# Changing a minibinder against a Nitrososphaerota nitroreductase

The target is a nitroreductase from Nitrososphaerota.

Target sequence: MQPGAFRAILVTKGRKTGKEHAVWLRAVSYDNMVYFSRRNEHSDWLKNALVNHTVRVEWDNRSHSGVASLVTDRVLAQKISELKYPGEERAQEVRIVLQIRLDDMNNG

Starting binder: MTIREKYALVEKLASENPELKEVVNKGSDDEVYVKFYEVLKEKGLSESEIEKLAAEIVEIMKKGDQ

Co-folded model of the target and the binder:
């Protein structure tokens, strides 16, 4: 995968219903991982992914299963913002960042 | 249109237009609006249809970037 920002659908499972929830987000590819971020922790997709770590990421008419985890390294979190918002003030923000390790890491 | 239907439309148009693909993936909200407007106009949609759809897509992208 080339590093940088791209648009993707993140699919998570509802933590109470088990039903799939799809959201259209700007994703970041970096070091063979996919990242999603937001400013606060009170979104359904973030909560769902932290309860049921198995997610899908869809882009370019392809679907990839992966495992989500929370990024705790503030340096990495800021790096993701820099890639997500190149040249903008938002690039300096340390957001809440979800890391997705795709099951098919060789298709990068 | 649902969110998935809007996503599928943008993906289809982006596959046909590399400039749109780059702007959708990395551009500012204003750049997305302008480029998407231009692409839809080339497809022959009316200005009212374009303004409504482009605004809806940019709004979804703004919300996803929160």
């Amino acid at each position: 995968m080339q590093p940088g920002a791209f648009r993707a659908i993140l699919v998570t499972k509802g933590r109470k219903t088990g039903k799939e929830h799809a959201v259209w987000l700007r994703a970041v590819s970096y070091d063979n991982m996919v990242y999603f971020s937001r400013r606060n922790e009170h979104s359904d997709w973030l909560k769902n992914a932290l309860v049921n770590h198995t997610v899908r990421v869809e882009w370019d008419n392809r679907s990839h299963s992966g495992v989500a985890s929370l990024v705790t390294d503030r340096v990495l979190a800021q790096k993701i913002s820099e890639l997500k918002y190149p040249g903008e003030e938002r690039a300096q923000e340390v957001r809440i960042v979800l890391q997705i390790r795709l099951d098919d890491m060789n298709n990068g | 249109m649902t969110i998935r239907e809007k996503y599928a439309l943008v993906e289809k148009l982006a596959s046909e237009n590399p400039e749109l693909k780059e702007v959708v993936n990395k551009g500012s909200d204003d750049e997305v609006y302008v480029k998407f407007y231009e692409v839809l106009k080339e497809k022959g949609l009316s200005e009212s249809e374009i303004e409504k759809l482009a605004a809806e897509i940019v709004e979804i992208m703004k919300k996803g970037d929160q």

All structures and binding outcomes here are computed predictions, unconfirmed by measurement.

## Step 1

Problem: Binder Leu45, in a loop, has no lasting target contact. If we change Leu45 to Met, is the predicted hold any different?

Solution: Not really. Met45 also stays off the interface, although binder Glu11 loses its hydrogen bond to target Asp60. The starting design remains the template.

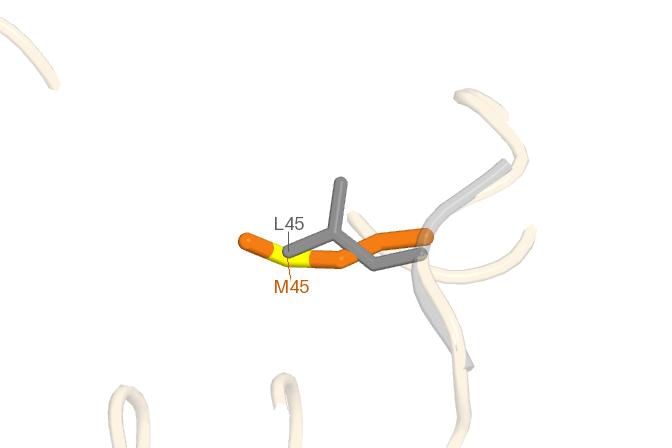
Leu45 to Met, with the old side chain gray, the new one orange, and no target residue (blue in these close-ups) near enough to draw. Only one of the repeated predictions is pictured each time, with dashes for its possible hydrogen bonds; the text follows the consensus of the predictions, so the two can differ.

## Step 2

Problem: Binder Arg4 forms a salt bridge with target Glu58, Val24 packs against and hydrogen-bonds to target Arg7, and Lys26 grazes target Ala5 and Arg26. Do Arg4 to Glu, Val24 to Ile and Lys26 to Tyr make predicted binding less effective?

Solution: Yes, less effective, and the variant cannot be placed reliably. Putting an acid opposite target Glu58 may contribute.

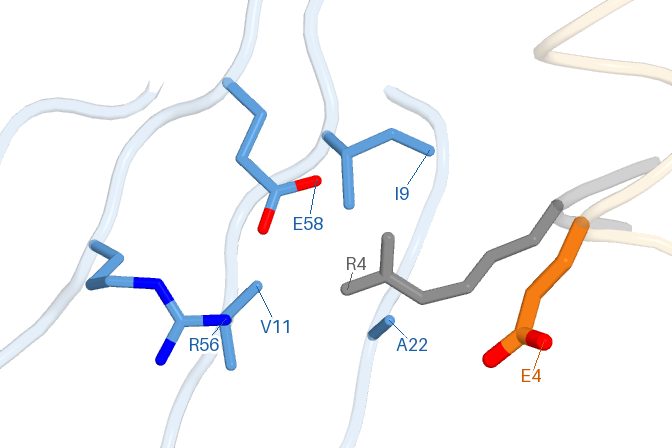
Arg4 to Glu, overlaid on the earlier pose, with target Arg56 and Glu58.

## Step 3

Problem: Binder Tyr7 hydrogen-bonds to target Arg7's backbone and lies against target Ala8, Ile9 and Trp24. Binder Val24 contacts target Arg7, and Gly64 brushes target Trp24 and Leu25. Is combining Tyr7 to Phe, Val24 to Gln and Gly64 to Trp an upgrade?

Solution: No, a large predicted downgrade, leaving the binding mode uncertain. Phenylalanine lacks the hydroxyl and tryptophan may crowd the interface, but neither effect is isolated.

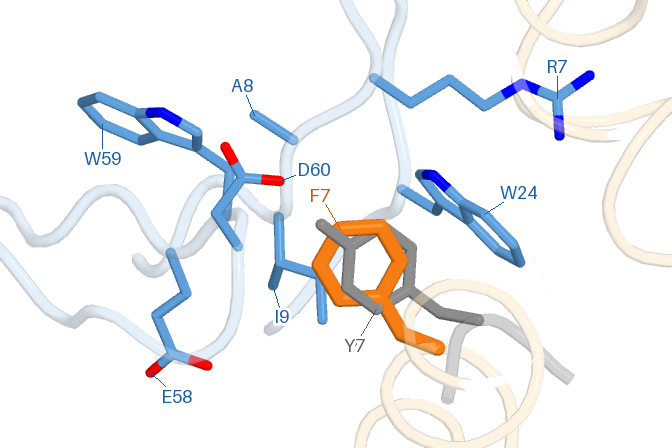
Tyr7 to Phe, with target Arg7, Ile9 and Trp24.

## Step 4

Problem: Binder Ile3, in the first helix, rests on target Trp24. Does Ile3 to Val alter the predicted hold?

Solution: Not really. The shorter valine loses that contact, suggesting it is dispensable. The template stays.

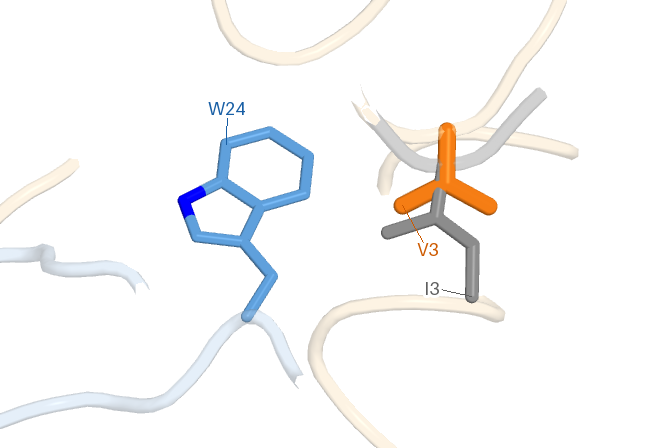
Ile3 to Val, with target Trp24.

## Step 5

Problem: Binder Ile3 rests on target Trp24, loop residue Lys26 grazes target Ala5 and Arg26, and Gly27's backbone hydrogen-bonds to target Arg26. Do Ile3 to Val, Lys26 to Gly and Gly27 to Ser make predicted binding less effective?

Solution: No, more effective, and this becomes the template. Val3 meets target Ala22 and Trp24, while Gly26 takes over the backbone bond from position 27. Binder Gly64 and Asp65 also engage target Arg26, though Asn25 loses contacts. Since Val3 alone is neutral, the loop changes probably matter, perhaps by making room for that arginine.

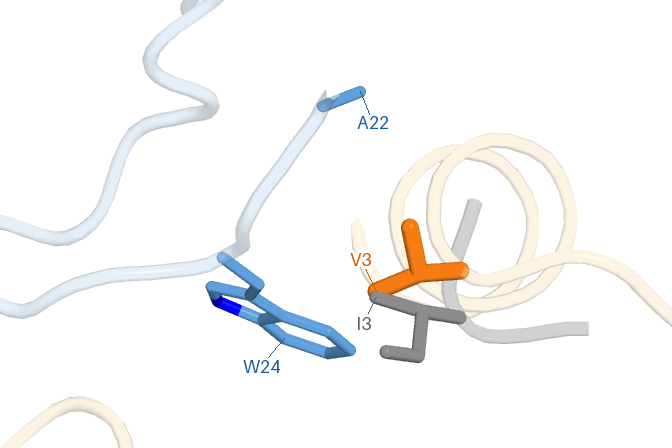
Ile3 to Val, with target Ala22 and Trp24.

## Step 6

Problem: Binder Tyr7 contacts target Arg7, Ala8, Ile9 and Trp24, Gly26 bonds to target Arg26, and Asp65 forms salt bridges with both arginines. Is combining Tyr7 to Met, Gly26 to Lys and Asp65 to Gln an upgrade?

Solution: No, a steep predicted downgrade, with no dependable placement. Losing the aromatic ring, the flexible glycine or the negative charge could each be responsible.

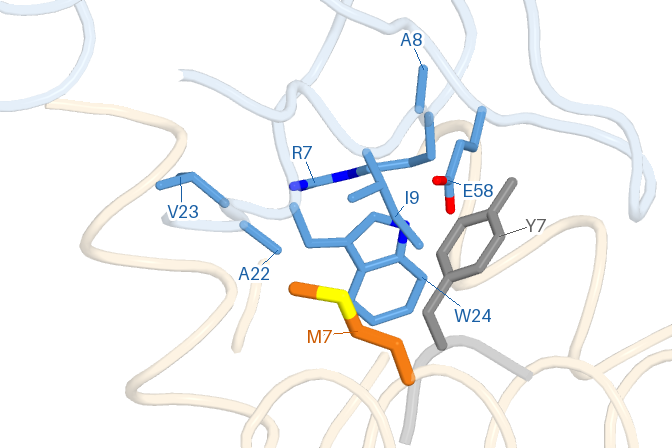
Tyr7 to Met, with target Arg7, Ile9 and Trp24.

## Step 7

Problem: Binder Asp29, in the third helix, makes no lasting target contact. With Asp29 to Leu, is the predicted hold any different?

Solution: Yes, it holds far better and becomes the template. Leu29 only skims target Arg7. Binder Lys21 regains a salt bridge to target Asp60 and Glu11 bonds to target Asn61's backbone, while Val3 loses packing and Tyr7 its hydrogen bond. Leucine's direct contact seems too slight to explain the gain, so the effect may be indirect.

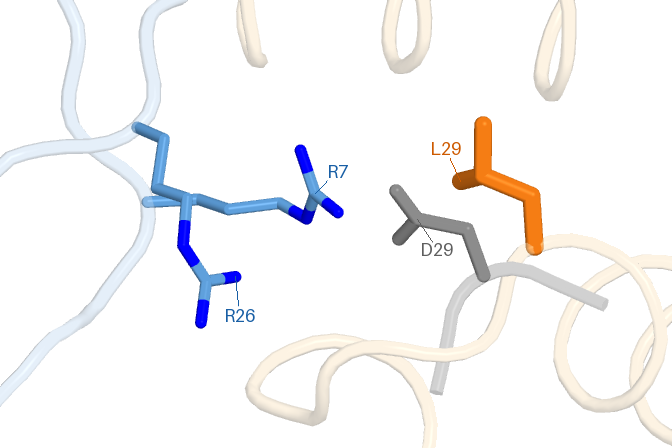
Asp29 to Leu, with target Arg7 and Arg26.

## Step 8

Problem: Binder Thr2, Ile50 and Glu51 lie off the interface. Do Thr2 to Ser, Ile50 to Ala and Glu51 to Lys make predicted binding less effective?

Solution: Yes, far less. None reaches the target, yet binder Lys21 and Glu11 lose their links to target Asp60 and Asn61. Trimming Ile50 might loosen the fold.

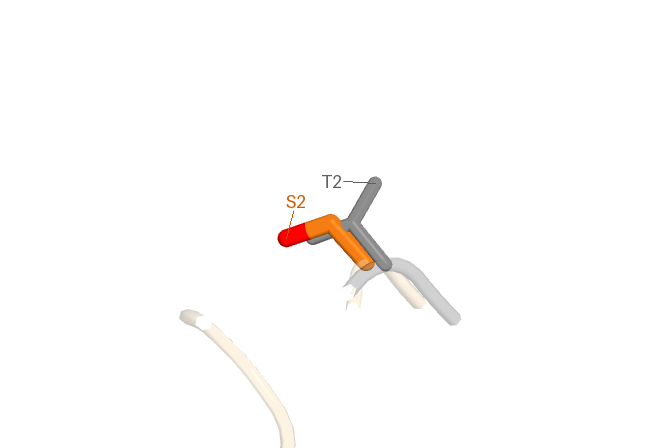
Thr2 to Ser, with no target residue in range.

## Step 9

Problem: Binder Leu29 skims target Arg7, while Phe36 and Leu45 have no steady target partner. Is combining Leu29 to Tyr, Phe36 to Leu and Leu45 to Met an upgrade?

Solution: No, a large predicted downgrade. Tyr29 merely brushes target Arg7 and Arg90, and binder Lys63 and Gln66 release target Arg38. Altered internal packing may be shifting the binder's tail.

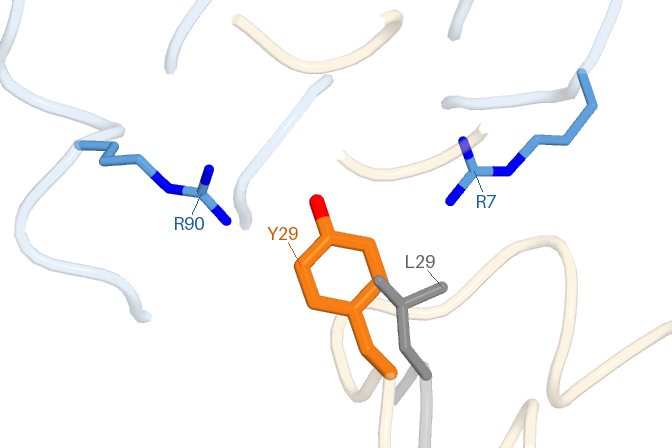
Leu29 to Tyr, with target Arg7 and Arg90.

## Step 10

Problem: Binder Leu29 skims target Arg7, while Leu13 and Val34 lie off the interface. Do Leu13 to Ala, Leu29 to Tyr and Val34 to Lys alter the predicted hold?

Solution: Yes, it loses hold. None of the new residues keeps a target contact, and the links to target Asp60 and Asn61 gained in step 7 disappear. Lost hydrophobic support within the binder is one possible cause.

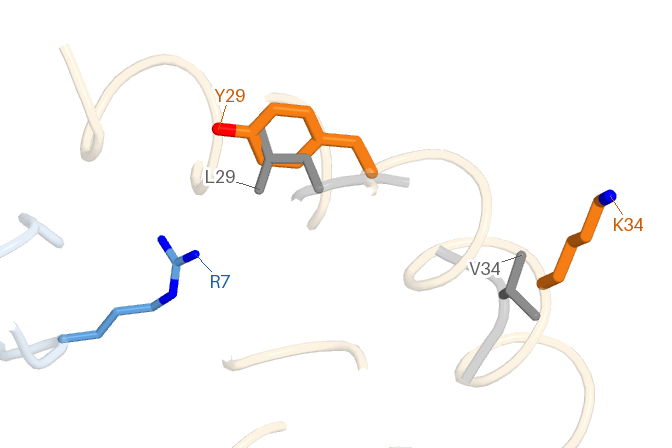
Leu29 to Tyr and Val34 to Lys, with target Arg7.

## Step 11

Problem: Binder Val34, Phe36 and Glu51 have no steady target partners. Do Val34 to Lys, Phe36 to Leu and Glu51 to Lys make predicted binding less effective?

Solution: Yes, much less, although all remain off the interface. The added positive charge may suit this arginine-rich site poorly.

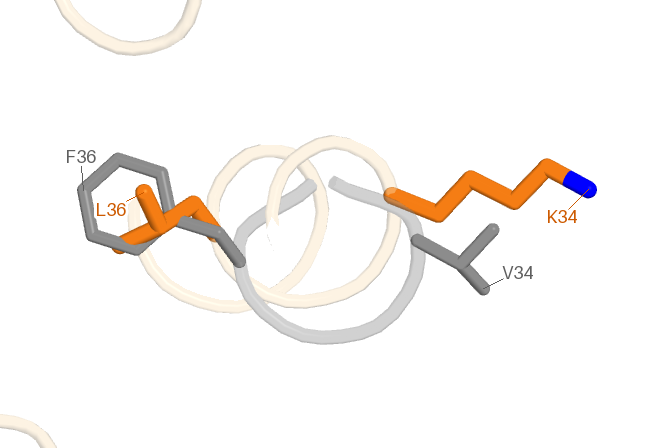
Val34 to Lys and Phe36 to Leu, with no target residue in range.

## Step 12

Problem: Binder Leu29 skims target Arg7, while Val23 and Ile50 make no lasting target contact. Is combining Val23 to Ala, Leu29 to Tyr and Ile50 to Ala an upgrade?

Solution: No, a severe predicted downgrade. Tyr29 loses touch, and backbone bonds from binder Val24 to target Arg7 and from Lys63 to target Arg38 break. The small alanines may leave gaps between the helices.

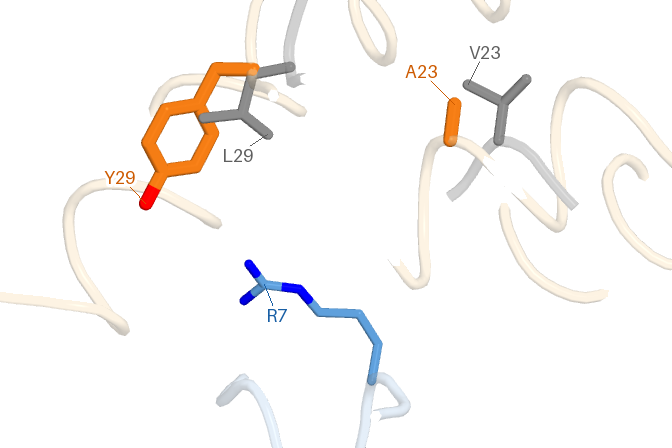
Leu29 to Tyr and Val23 to Ala, with target Arg7.

## Step 13

Problem: Binder Leu13, Phe36 and Glu51 lie off the interface. Do Leu13 to Ala, Phe36 to Leu and Glu51 to Lys alter the predicted hold?

Solution: Yes, it weakens. The replacements stay clear of the target, but binder Lys21 loses target Asp60, suggesting an indirect effect.

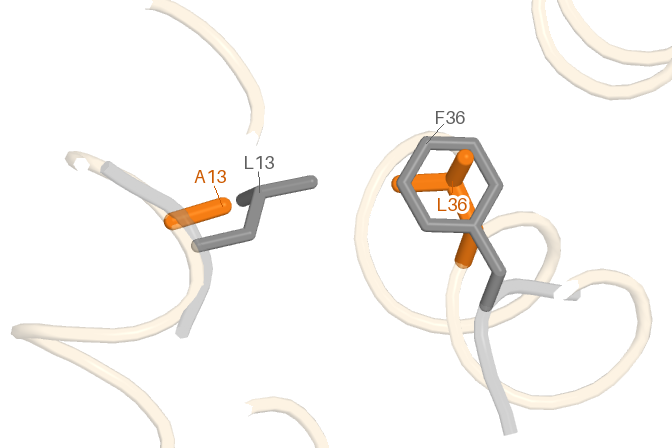
Leu13 to Ala and Phe36 to Leu, with no target residue in range.

## Step 14

Problem: Binder Met61 lies against target Arg7 and Trp24, Asp65 forms a salt bridge with target Arg7, and Gln66's backbone bonds to target Arg38, Lys84 and Tyr85. Do Met61 to Leu, Asp65 to Asn and Gln66 to Phe make predicted binding less effective?

Solution: Yes, far less, and no trustworthy arrangement emerges. Neutral asparagine cannot keep the salt bridge, a plausible contributor.

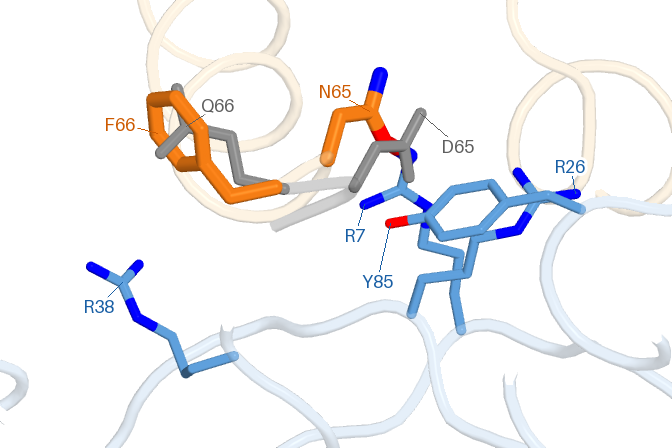
Asp65 to Asn and Gln66 to Phe, with target Arg7, Arg26, Arg38 and Tyr85.

## Step 15

Problem: Binder Glu31, in the third helix, has no steady target partner. Is Glu31 to Leu an upgrade?

Solution: No, a predicted downgrade. Leu31 makes no contact either, and binder Lys21 loses target Asp60. Unlike in step 7, trading an acid for leucine does not help, and the contacts leave the reason unclear.

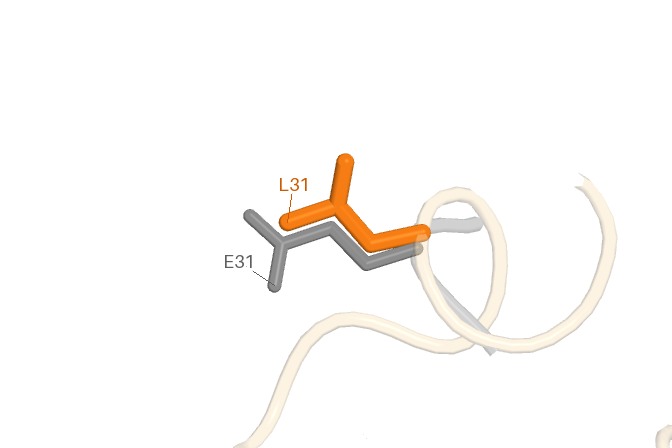
Glu31 to Leu, with no target residue in range.

## Step 16

Problem: Binder Lys6 grazes target Trp24, while the backbones of Val24 and Gly64 bond to target Arg7 and Arg26, respectively. Do Lys6 to Pro, Val24 to Ile and Gly64 to Ala alter the predicted hold?

Solution: Yes, it drops sharply. Both bonds survive, Pro6 settles against target Trp24, and Ala64 meets target Leu25. Proline may distort the first helix, outweighing the added packing.

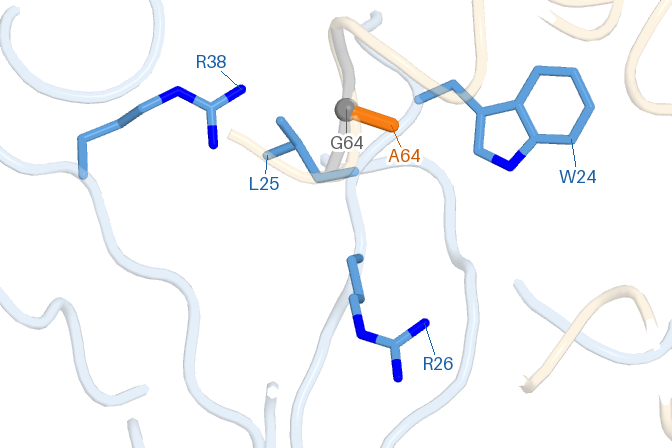
Gly64 to Ala, with target Trp24, Leu25 and Arg26.

## Step 17

Problem: Binder Leu45 still lies off the interface. On the current template, does Leu45 to Met make predicted binding less effective?

Solution: Yes, far less, although it is neutral in step 1. Met45 stays clear of the target, so contacts do not explain this. A change's effect apparently can depend on its background.

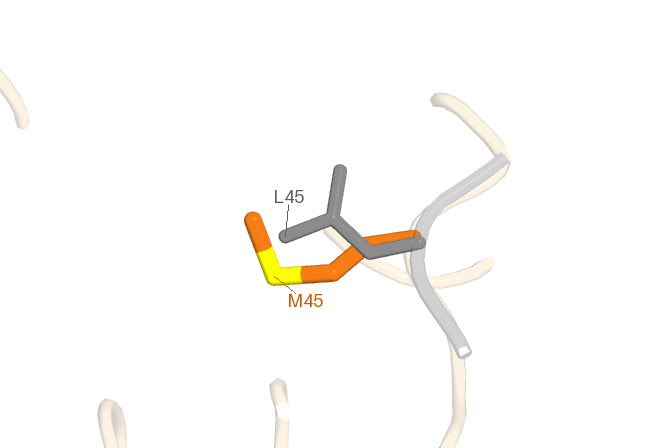
Leu45 to Met, with no target residue in range.

## Step 18

Problem: Binder Asp65 forms a salt bridge with target Arg7, leans on target Arg26 and bonds through its backbone to target Tyr85. Is Asp65 to Thr an upgrade?

Solution: No, a large predicted downgrade, and the binder's position becomes uncertain. This lone change suggests that the arginines need a negative partner, consistent with the glutamine and asparagine variants.

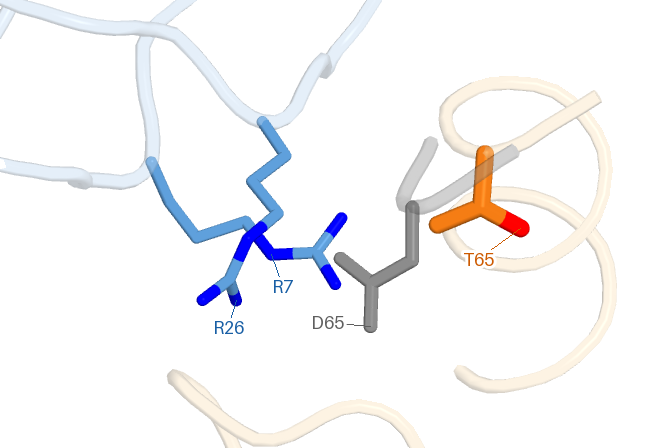
Asp65 to Thr, with target Arg7 and Arg26.

## Step 19

Problem: Binder Glu11 bonds to the backbones of target Asp60 and Asn61, despite sharing the aspartate's charge. Binder Ile60 and Met61 cover target Trp24, with Met61 also touching target Arg7. Do Glu11 to Arg, Ile60 to Val and Met61 to Ile alter the predicted hold?

Solution: Yes, it weakens greatly. Arg11 pairs with target Asp60, and Val60 and Ile61 keep their partners. However, binder Lys21 loses that aspartate, perhaps through competition, and backbone bonds from Gly26 to target Arg26 and Gln66 to target Arg38 vanish.

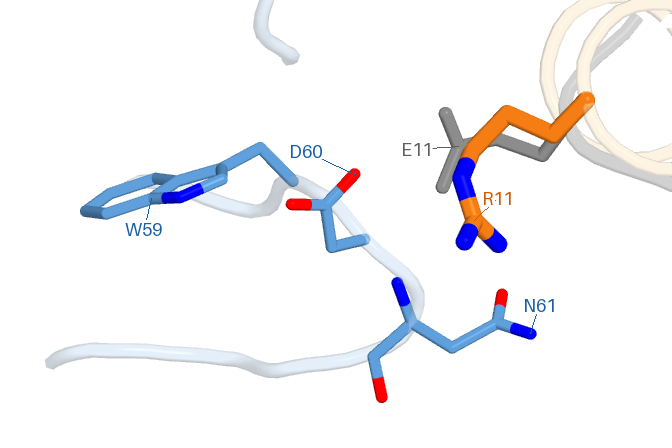
Glu11 to Arg, with target Trp59, Asp60 and Asn61.

## What the target wants

The best design comes from step 7. It carries Ile3 to Val, Lys26 to Gly, Gly27 to Ser and Asp29 to Leu, and is predicted to bind far better than the start.

Final binder: MTVREKYALVEKLASENPELKEVVNGSSLDEVYVKFYEVLKEKGLSESEIEKLAAEIVEIMKKGDQ

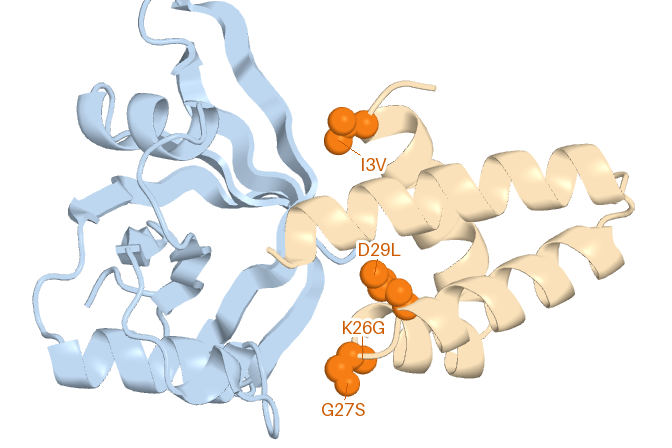
The final complex, with the target pale blue, the binder pale orange and changed side chains as orange spheres.

The predictions favor covering target Trp24 with aromatic and hydrophobic side chains, here binder Tyr7, Val10, Ile60 and Met61. They also favor complementary charges: binder Arg4 for target Glu58, Lys21 for target Asp60 and, most clearly, Asp65 for target Arg7. Backbone hydrogen bonds from binder Val24, Gly26 and residues 63 to 66 complete the interface, with glycines at 26 and 64 probably leaving room around target Arg26. Leucine is favored over aspartate at binder position 29.

The predictions argue against neutralizing binder Asp65 and, less firmly because these changes come in groups, against replacing Tyr7, putting proline in the first helix or shrinking hydrophobic residues away from the interface. Even positions that never touch the target can shift predicted binding substantially.